# Mutations in a minibinder against a LexA repressor DNA-binding domain-containing protein

The target was a LexA repressor DNA-binding domain-containing protein from Bacillales.

Target sequence: MLTRRQREVLDAIITFTQENNYPPTVREIGSMIGSKSPSTVQDLLKKLKRKGFVTWEPKIPRTIRIIKRIERRVKHGTRGKEPDYRVC

Starting minibinder: SELEIELSEKIDPEKAEEELKKVAEVNRAEFRRFSGSRATFFYFRDKKAGISFRLVIRDGGSATLRAISDREIPEEILREILEALRRAQQ

Backbone model:
């Protein structure tokens, strides 16, 4: 089970990699999740790695890889009859 | 809870920043902009509500809004963000 901050980090990695075609650095992850502390991001990454969601090569930048996917529900559009549908 | 909304309307990142800052100020939320090589990213966090939003606006004009919450996603703040994005449409 991931905490909200752990989910935010994982989502940041997925989103950044999808948009740029290379993984983010620790600093870039920090910017995307609003963290002022690189050690906080590193601790969150370590927890994600321990839980089997990500891995990386030590001391080599831009090597973070997603190992385990999280299934997500997607709501399309900003208009429509079903704007109240939410994913829990 | 998590929610992902694909916005098919083209969003102007400069106008979106302007409008989302207003929503952040009203809600006393944290707001940041980060520019990547091919997309603009916005981060919006309301600590009291336990919710974070991330917006990606791509060079092609499409945008994706994601919400990540400890609890059920508050409809009021989601509506405010979606209205701000509607005002930022090109």
């Amino acid at each position: 089970m991931l905490t909200r901050r752990q989910r935010e980090v994982l989502d940041a990695i997925i989103t950044f990699t999808q948009e740029n075609n290379y993984p983010p650095t620790v600093r870039e992850i920090g910017s995307m999740i609003g963290s002022k502390s690189p050690s906080t991001v590193q601790d969150l990454l370590k927890k994600l790695k321990r839980k089997g969601f990500v891995t990386w090569e030590p001391k080599i930048p831009r090597t973070i890889r997603i190992i385990k996917r999280i299934e997500r529900r997607v709501k399309h559009g900003t208009r429509g009859k079903e704007p109240d549908y939410r994913v829990c | 809870s998590e929610l992902e909304i694909e916005l098919s309307e083209k969003i102007d990142p400069e106008k979106a920043e302007e409008e989302l800052k207003k929503v952040a100020e009203v809600n006393r939320a944290e707001f940041r902009r980060f520019s990547g090589s091919r997309a603009t990213f916005f981060y919006f966090r309301d600590k009291k509500a336990g919710i974070s939003f991330r917006l990606v606006i791509r060079d092609g004009g499409s945008a994706t809004l994601r919400a990540i919450s400890d609890r059920e996603i508050p409809e009021e703040i989601l509506r405010e963000i979606l209205e701000a994005l509607r005002r930022a449409q090109q």

All structures, and all verdicts on whether a mutation strengthened, weakened or maintained binding, came from computation rather than measurement.

## Glu2Arg/Phe34Lys/Arg45Glu/Arg54Asn

This mutant underperformed the starting design, the initial reference, in silico. Its mutations lay in the binder's first four strands, where they reversed two charges, replaced an aromatic ring with lysine and neutralized an arginine. Neither design could be placed reliably on the target, so contacts could not explain the decline.

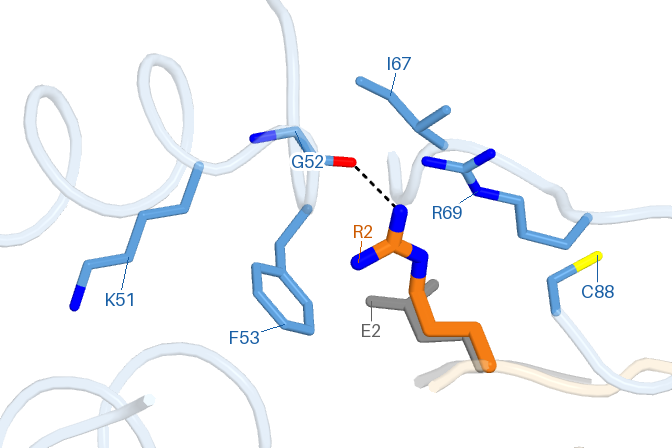
Glu2Arg near target Lys51, Phe53, Arg69 and Cys88, with the old binder superimposed on the new pose, the old side chain in gray, the new one in orange and target residues in blue. Only one of the repeated predictions is pictured each time, with dashes for its possible hydrogen bonds; the text follows the consensus of the predictions, so the two can differ.

## Ser8Lys

Ser8Lys outperformed the starting design in silico and became the reference. The complex now had a well-defined predicted arrangement, in which the lysine, in the loop after the binder's first strand, rested against target Gly77. Its long chain may have reached a surface that serine could not, although that contact alone hardly explained the emergence of a whole interface.

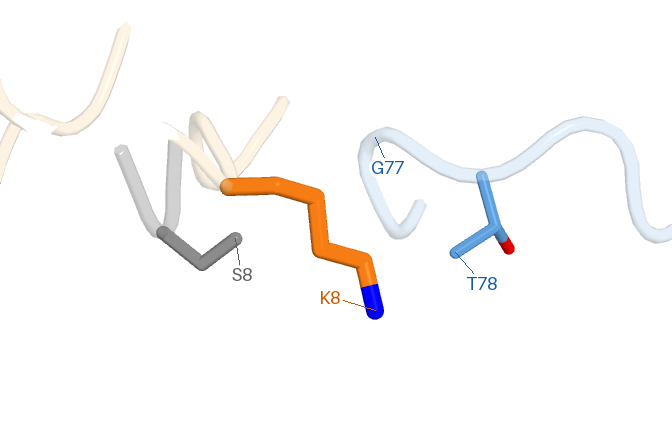
Ser8Lys beside target Gly77 and Thr78.

## Phe41Met

Computed performance was essentially unchanged by Phe41Met, and the reference was kept. In the binder's third strand, Phe41 had lain against target Thr15, Glu19 and Met32, whereas methionine retained only Glu19. Binder Glu4 also lost touch with target Val74, and binder Phe34 with target Glu28. A flexible hydrophobic chain was apparently an adequate substitute for the ring despite its smaller footprint.

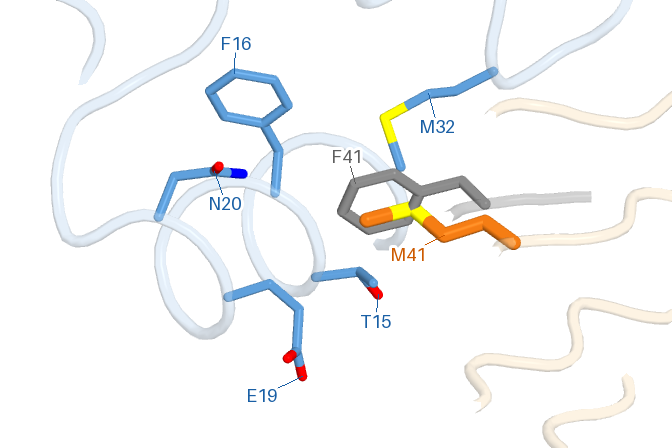
Phe41Met among target Thr15, Phe16, Glu19, Asn20 and Met32.

## Lys47Leu

With Lys47Leu, the binder underperformed the reference by a wide margin in silico. This loop lysine had made no persistent contact with the target, yet the mutant could no longer be positioned with confidence. An exposed leucine may have disfavored the loop's conformation, but the contacts themselves offered no explanation. The lysine stayed.

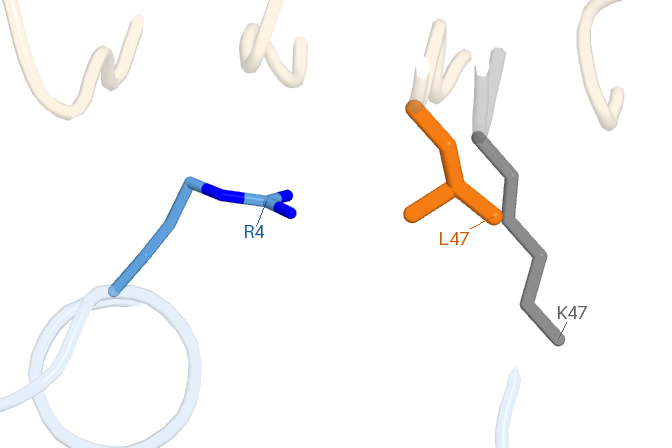
Lys47Leu with target Arg4.

## Glu2Asp/Ala39Val/Phe41Ile/Ile51Arg

The combination underperformed in silico and was dropped. Binder Asp2 preserved the salt bridge to target Arg7, and binder Asp70 formed another. In the binder's third strand, Val39 pressed more closely on target Glu19 than alanine had, but Ile41 kept only target Met32. Binder Arg51, like the isoleucine before it, merely grazed target Arg4.

Elsewhere, binder Ser52 lost its hydrogen bond to target Arg4, and binder Glu4 left target Val74. Reduced coverage at position 41 and a new positive charge near Arg4 were plausible costs, but neither was isolated.

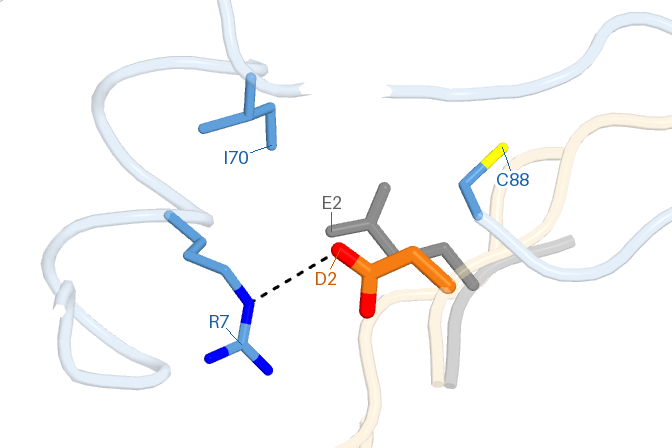
Glu2Asp with target Arg7, Ile70 and Cys88.

## Arg54Leu

Arg54Leu also underperformed the reference in silico. From the binder's fourth strand, Arg54 had formed a salt bridge with target Asp11, hydrogen-bonded to the backbone of target Glu8 and Met32, and lain against target Ala12, Thr15 and Met32. Leucine offered neither the charge nor the hydrogen-bond donors, and the modelled complex became uncertain. Arginine was retained, its reach and polar tip apparently well matched to this site.

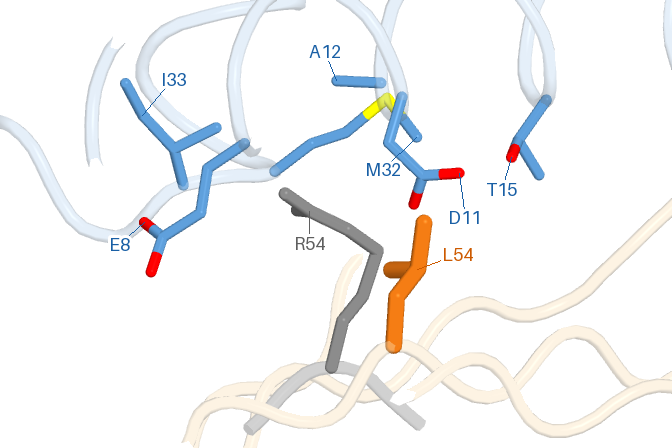
Arg54Leu among target Glu8, Asp11, Ala12, Thr15, Met32 and Ile33.

## Glu6Gly/Lys8Tyr/Arg32Leu/Arg38Ile

These mutations together roughly matched the reference in silico and were not adopted. Glycine in the binder's first strand gave up Glu6's packing on target Val74 and its backbone hydrogen bonds with target Lys75 and Gly77. Binder Tyr8 touched target Gly77 as lysine had, and Ile38 remained in marginal contact from a binder loop. In the binder's second strand, Leu32 met target Gly34 and removed a positive charge from beside target Lys36. Relief of that repulsion may have offset the weaker strand pairing.

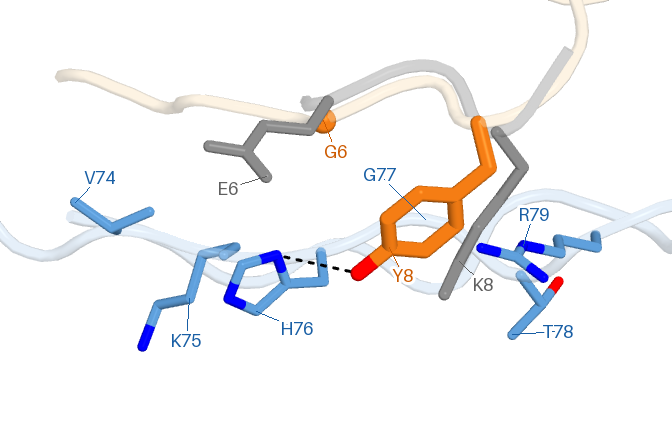
Lys8Tyr and Glu6Gly along the target segment from Val74 to Arg79.

## Glu9Phe/Ser35Asp/Tyr43Met/Ile51Val

In silico, this mutant outperformed the reference, and all four mutations were carried forward. Binder positions 9 and 35 had no lasting target contact before or after, and position 51 still only brushed target Arg4. The main local change was in the binder's third strand. Tyr43 had hydrogen-bonded to target Arg5, Glu8 and the Ile33 backbone, while methionine simply packed against target Ile33 and Gly34.

The binder also shifted. Its Glu6 lost the backbone bond to target Lys75, while its Ile5 met target Tyr85, its Lys8 met target Asp84 and its Ser37 hydrogen-bonded to target Asn20. The new seating may have outweighed the lost bonds, though no single mutation could be credited.

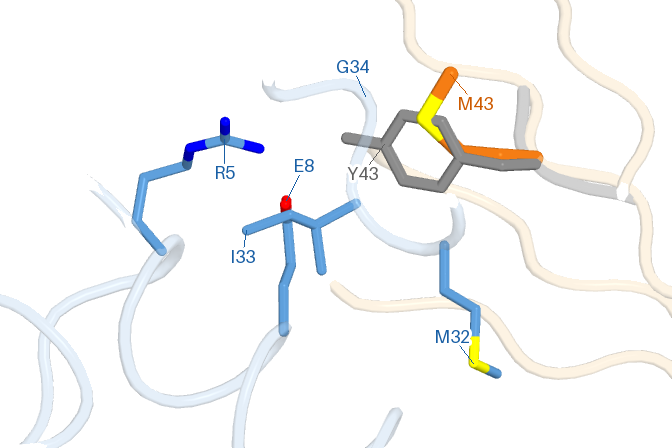
Tyr43Met beside target Arg5, Glu8, Met32, Ile33 and Gly34.

## Arg32Asp

The charge reversal Arg32Asp outperformed the reference in silico and replaced it. Binder Arg32 had touched target Gly34, but at the price of sitting near the positive target Lys36. Aspartate made no sustained contact, so the gain probably came from removing repulsion rather than from forming an ion pair.

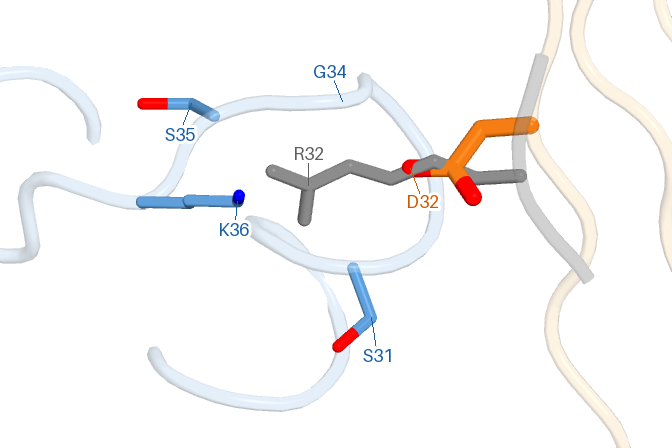
Arg32Asp near target Ser31, Gly34, Ser35 and Lys36.

## Asp32Ala

Asp32Ala in turn outperformed the aspartate design in silico and became the reference. Alanine only skimmed target Ser31 and Gly34, and binder Ile68 lost its packing on target Glu8. Evidently position 32 did not need a negative charge. A small neutral residue may have avoided both the repulsion of arginine and the cost of partly shielding an unpaired carboxylate from water.

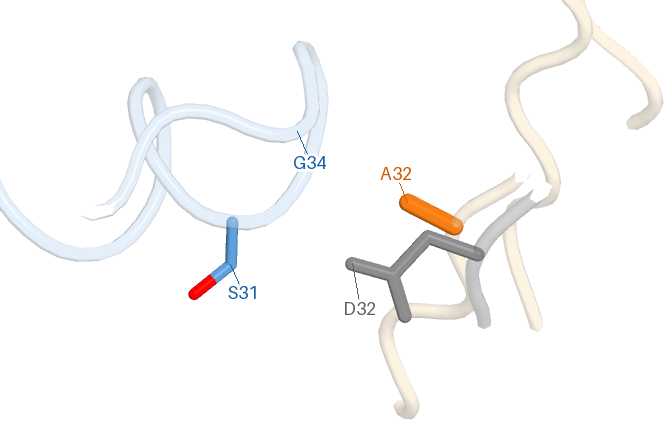
Asp32Ala next to target Ser31 and Gly34.

## Glu75Ala

Glu75Ala made no appreciable difference in silico and was set aside. Neither side chain at this position in the binder's second helix engaged the target consistently, which fitted the neutral result.

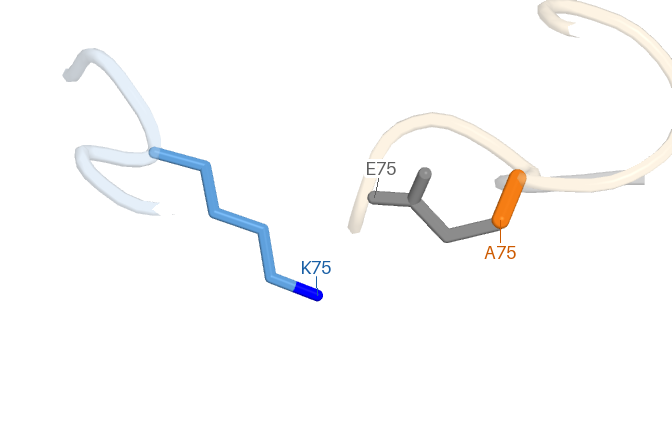
Binder Glu75Ala with target Lys75.

## Arg86Phe

The Arg86Phe mutant severely underperformed in silico, leaving the reference in place. Arg86, also in the binder's second helix, had formed a salt bridge with target Asp84, whereas phenylalanine scarcely reached target Pro83.

The losses extended along the binder's first strand, where Leu3 left target Val87 and Glu4 left target Cys88. Binder Lys8 lost its backbone hydrogen bond with target Asp84 and gained packing on target Arg79. The salt bridge therefore seemed to help hold the target's C-terminal tail against the binder.

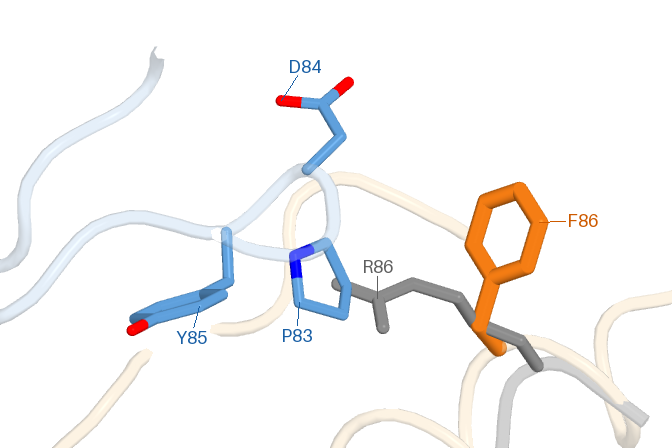
Binder Arg86Phe near target Pro83, Asp84 and Tyr85.

## Glu2Lys/Arg86Met

This pair likewise underperformed heavily in silico and was discarded. It removed the partners for two salt bridges, from binder Glu2 to target Arg7 and from binder Arg86 to target Asp84, and no dependable binding mode remained. Losing Arg86 might have sufficed, given the phenylalanine result, so the separate cost of lysine at position 2 was unknown.

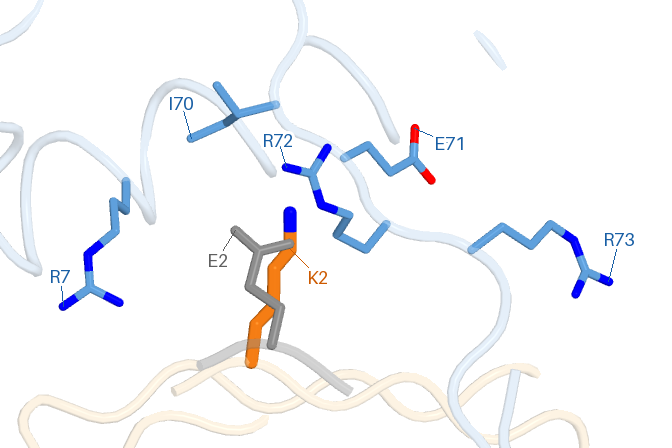
Glu2Lys near target Arg7 and the segment from Ile70 to Arg73.

## Phe34His/Phe41Tyr

Together, these mutations outperformed the reference in silico and were adopted. In the binder's second strand, His34 preserved packing on target Glu28, Ser31 and Met32 and added a hydrogen bond to Ser31. Binder Tyr41 still covered target Thr15, Glu19 and Met32, and gained a hydrogen bond to target Asn20. Both positions lost contact with target Phe16. Binder Met43 gained packing on target Glu8, while binder Arg54 lost its packing on target Met32.

Rings with polar groups appeared to suit this patch, where a methionine was bordered by polar side chains, but the two contributions could not be separated.

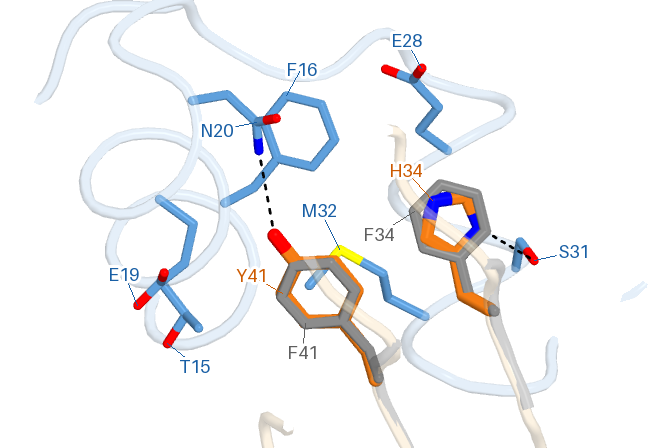
Phe41Tyr and Phe34His among target Thr15, Phe16, Glu19, Asn20, Glu28, Ser31 and Met32.

## Leu7Tyr/Tyr41His/Ser52Tyr/Glu75Ser

This mutant underperformed the reference sharply in silico and was not kept. Tyr7, in the binder's first strand, packed more closely on target Tyr85 than leucine had, and binder Ser75 lost only glancing contacts. However, binder His41 retained just target Met32, forfeiting the hydrogen bond to target Asn20. In the binder's fourth strand, Tyr52 still touched target Glu8 but lacked serine's hydrogen bonds to target Arg4 and Glu8.

Binder Ser1, Met43 and Arg45 lost contacts too. A shorter ring at 41 and excess bulk at 52 were likely contributors, although neither was tested alone.

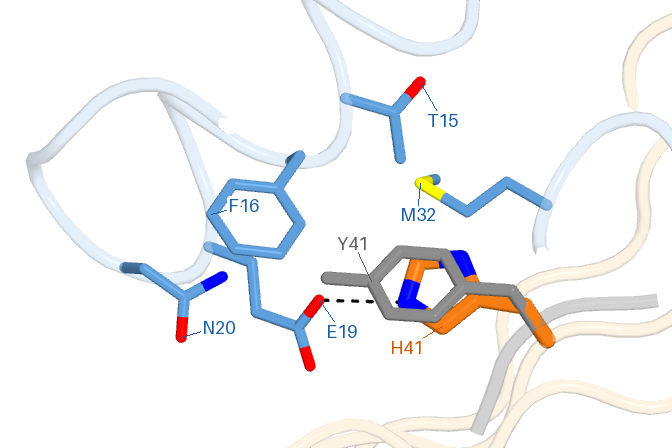
Tyr41His among target Thr15, Phe16, Glu19, Asn20 and Met32.

## Leu3Asp/Glu6Leu

Leu3Asp/Glu6Leu performed on a par with the reference in silico and did not replace it. In the binder's first strand, Asp3 kept contact with target Val87 but lost Val74 and Thr78. Binder Leu6 exchanged a salt bridge with target Arg86 for packing on target Cys88, while preserving the backbone hydrogen bond to that arginine. Binder Glu2 lost its bridge to target Arg7 and approached the like-charged target Asp11, and binder Lys8 gained a hydrogen bond to the target Pro83 backbone. The surviving backbone pairing may have made this strand tolerant of side-chain changes.

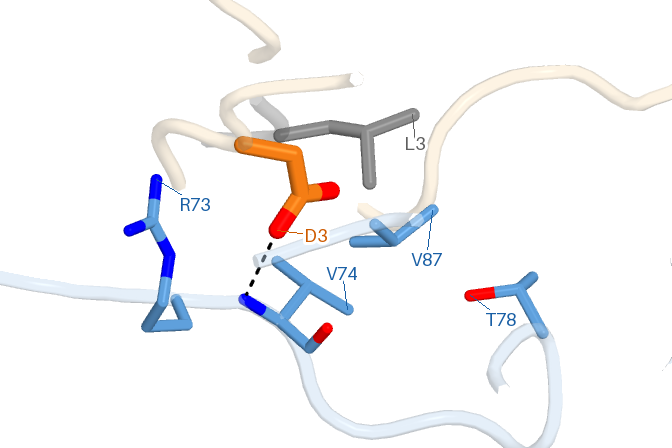
Leu3Asp with target Arg73, Val74, Thr78 and Val87.

## The resulting design

The best design carried Ser8Lys/Glu9Phe/Arg32Ala/Phe34His/Ser35Asp/Tyr41Phe's reverse, that is, tyrosine at 41, together with Tyr43Met/Ile51Val. It far outperformed the starting design in silico and had a confidently predicted interface.

Final minibinder: SELEIELKFKIDPEKAEEELKKVAEVNRAEFARHDGSRATYFMFRDKKAGVSFRLVIRDGGSATLRAISDREIPEEILREILEALRRAQQ

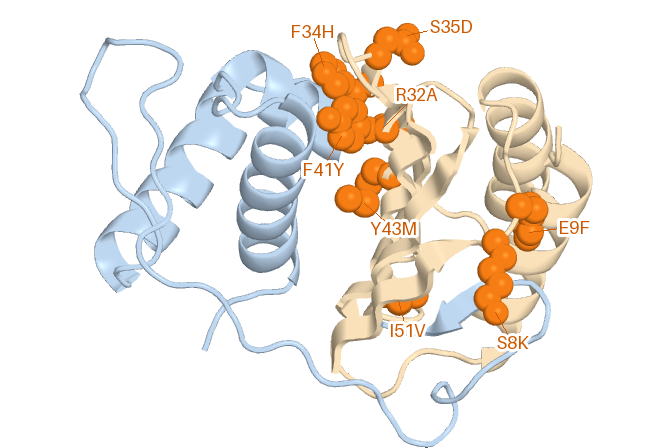
The whole final complex, with the target in pale blue, the binder in pale orange and side chains that differ from the start as orange spheres.

## What the predictions favored against this target

The predictions favored arginine at two binder positions: Arg54, reaching target Asp11 and nearby backbone carbonyls, and Arg86, pairing with target Asp84. Hydrophobic replacements fared poorly at both, as did leucine at binder Lys47, for reasons the contacts did not reveal.

Along the target's tail, the favored design ran its first strand and adjoining loop beside target Asp84 to Cys88, making backbone hydrogen bonds through binder Glu4, Glu6 and Lys8. Side chains at binder positions 3 and 6 appeared flexible in identity. Binder Glu2 and Asp70 complemented target Arg7 and Arg4, although the Glu2 bridge seemed dispensable.

Against the target's helices, the predictions favored polar rings, His34 and Tyr41, that covered target Met32 while hydrogen-bonding to target Ser31 and Asn20. The best design also placed Met43 against target Ile33 and a small hydrogen-bonding Ser52 by target Arg4 and Glu8, with the evidence for all four coming from combined mutations. Binder position 32 did best as a small neutral residue, and a positive charge there, close to target Lys36, was best avoided.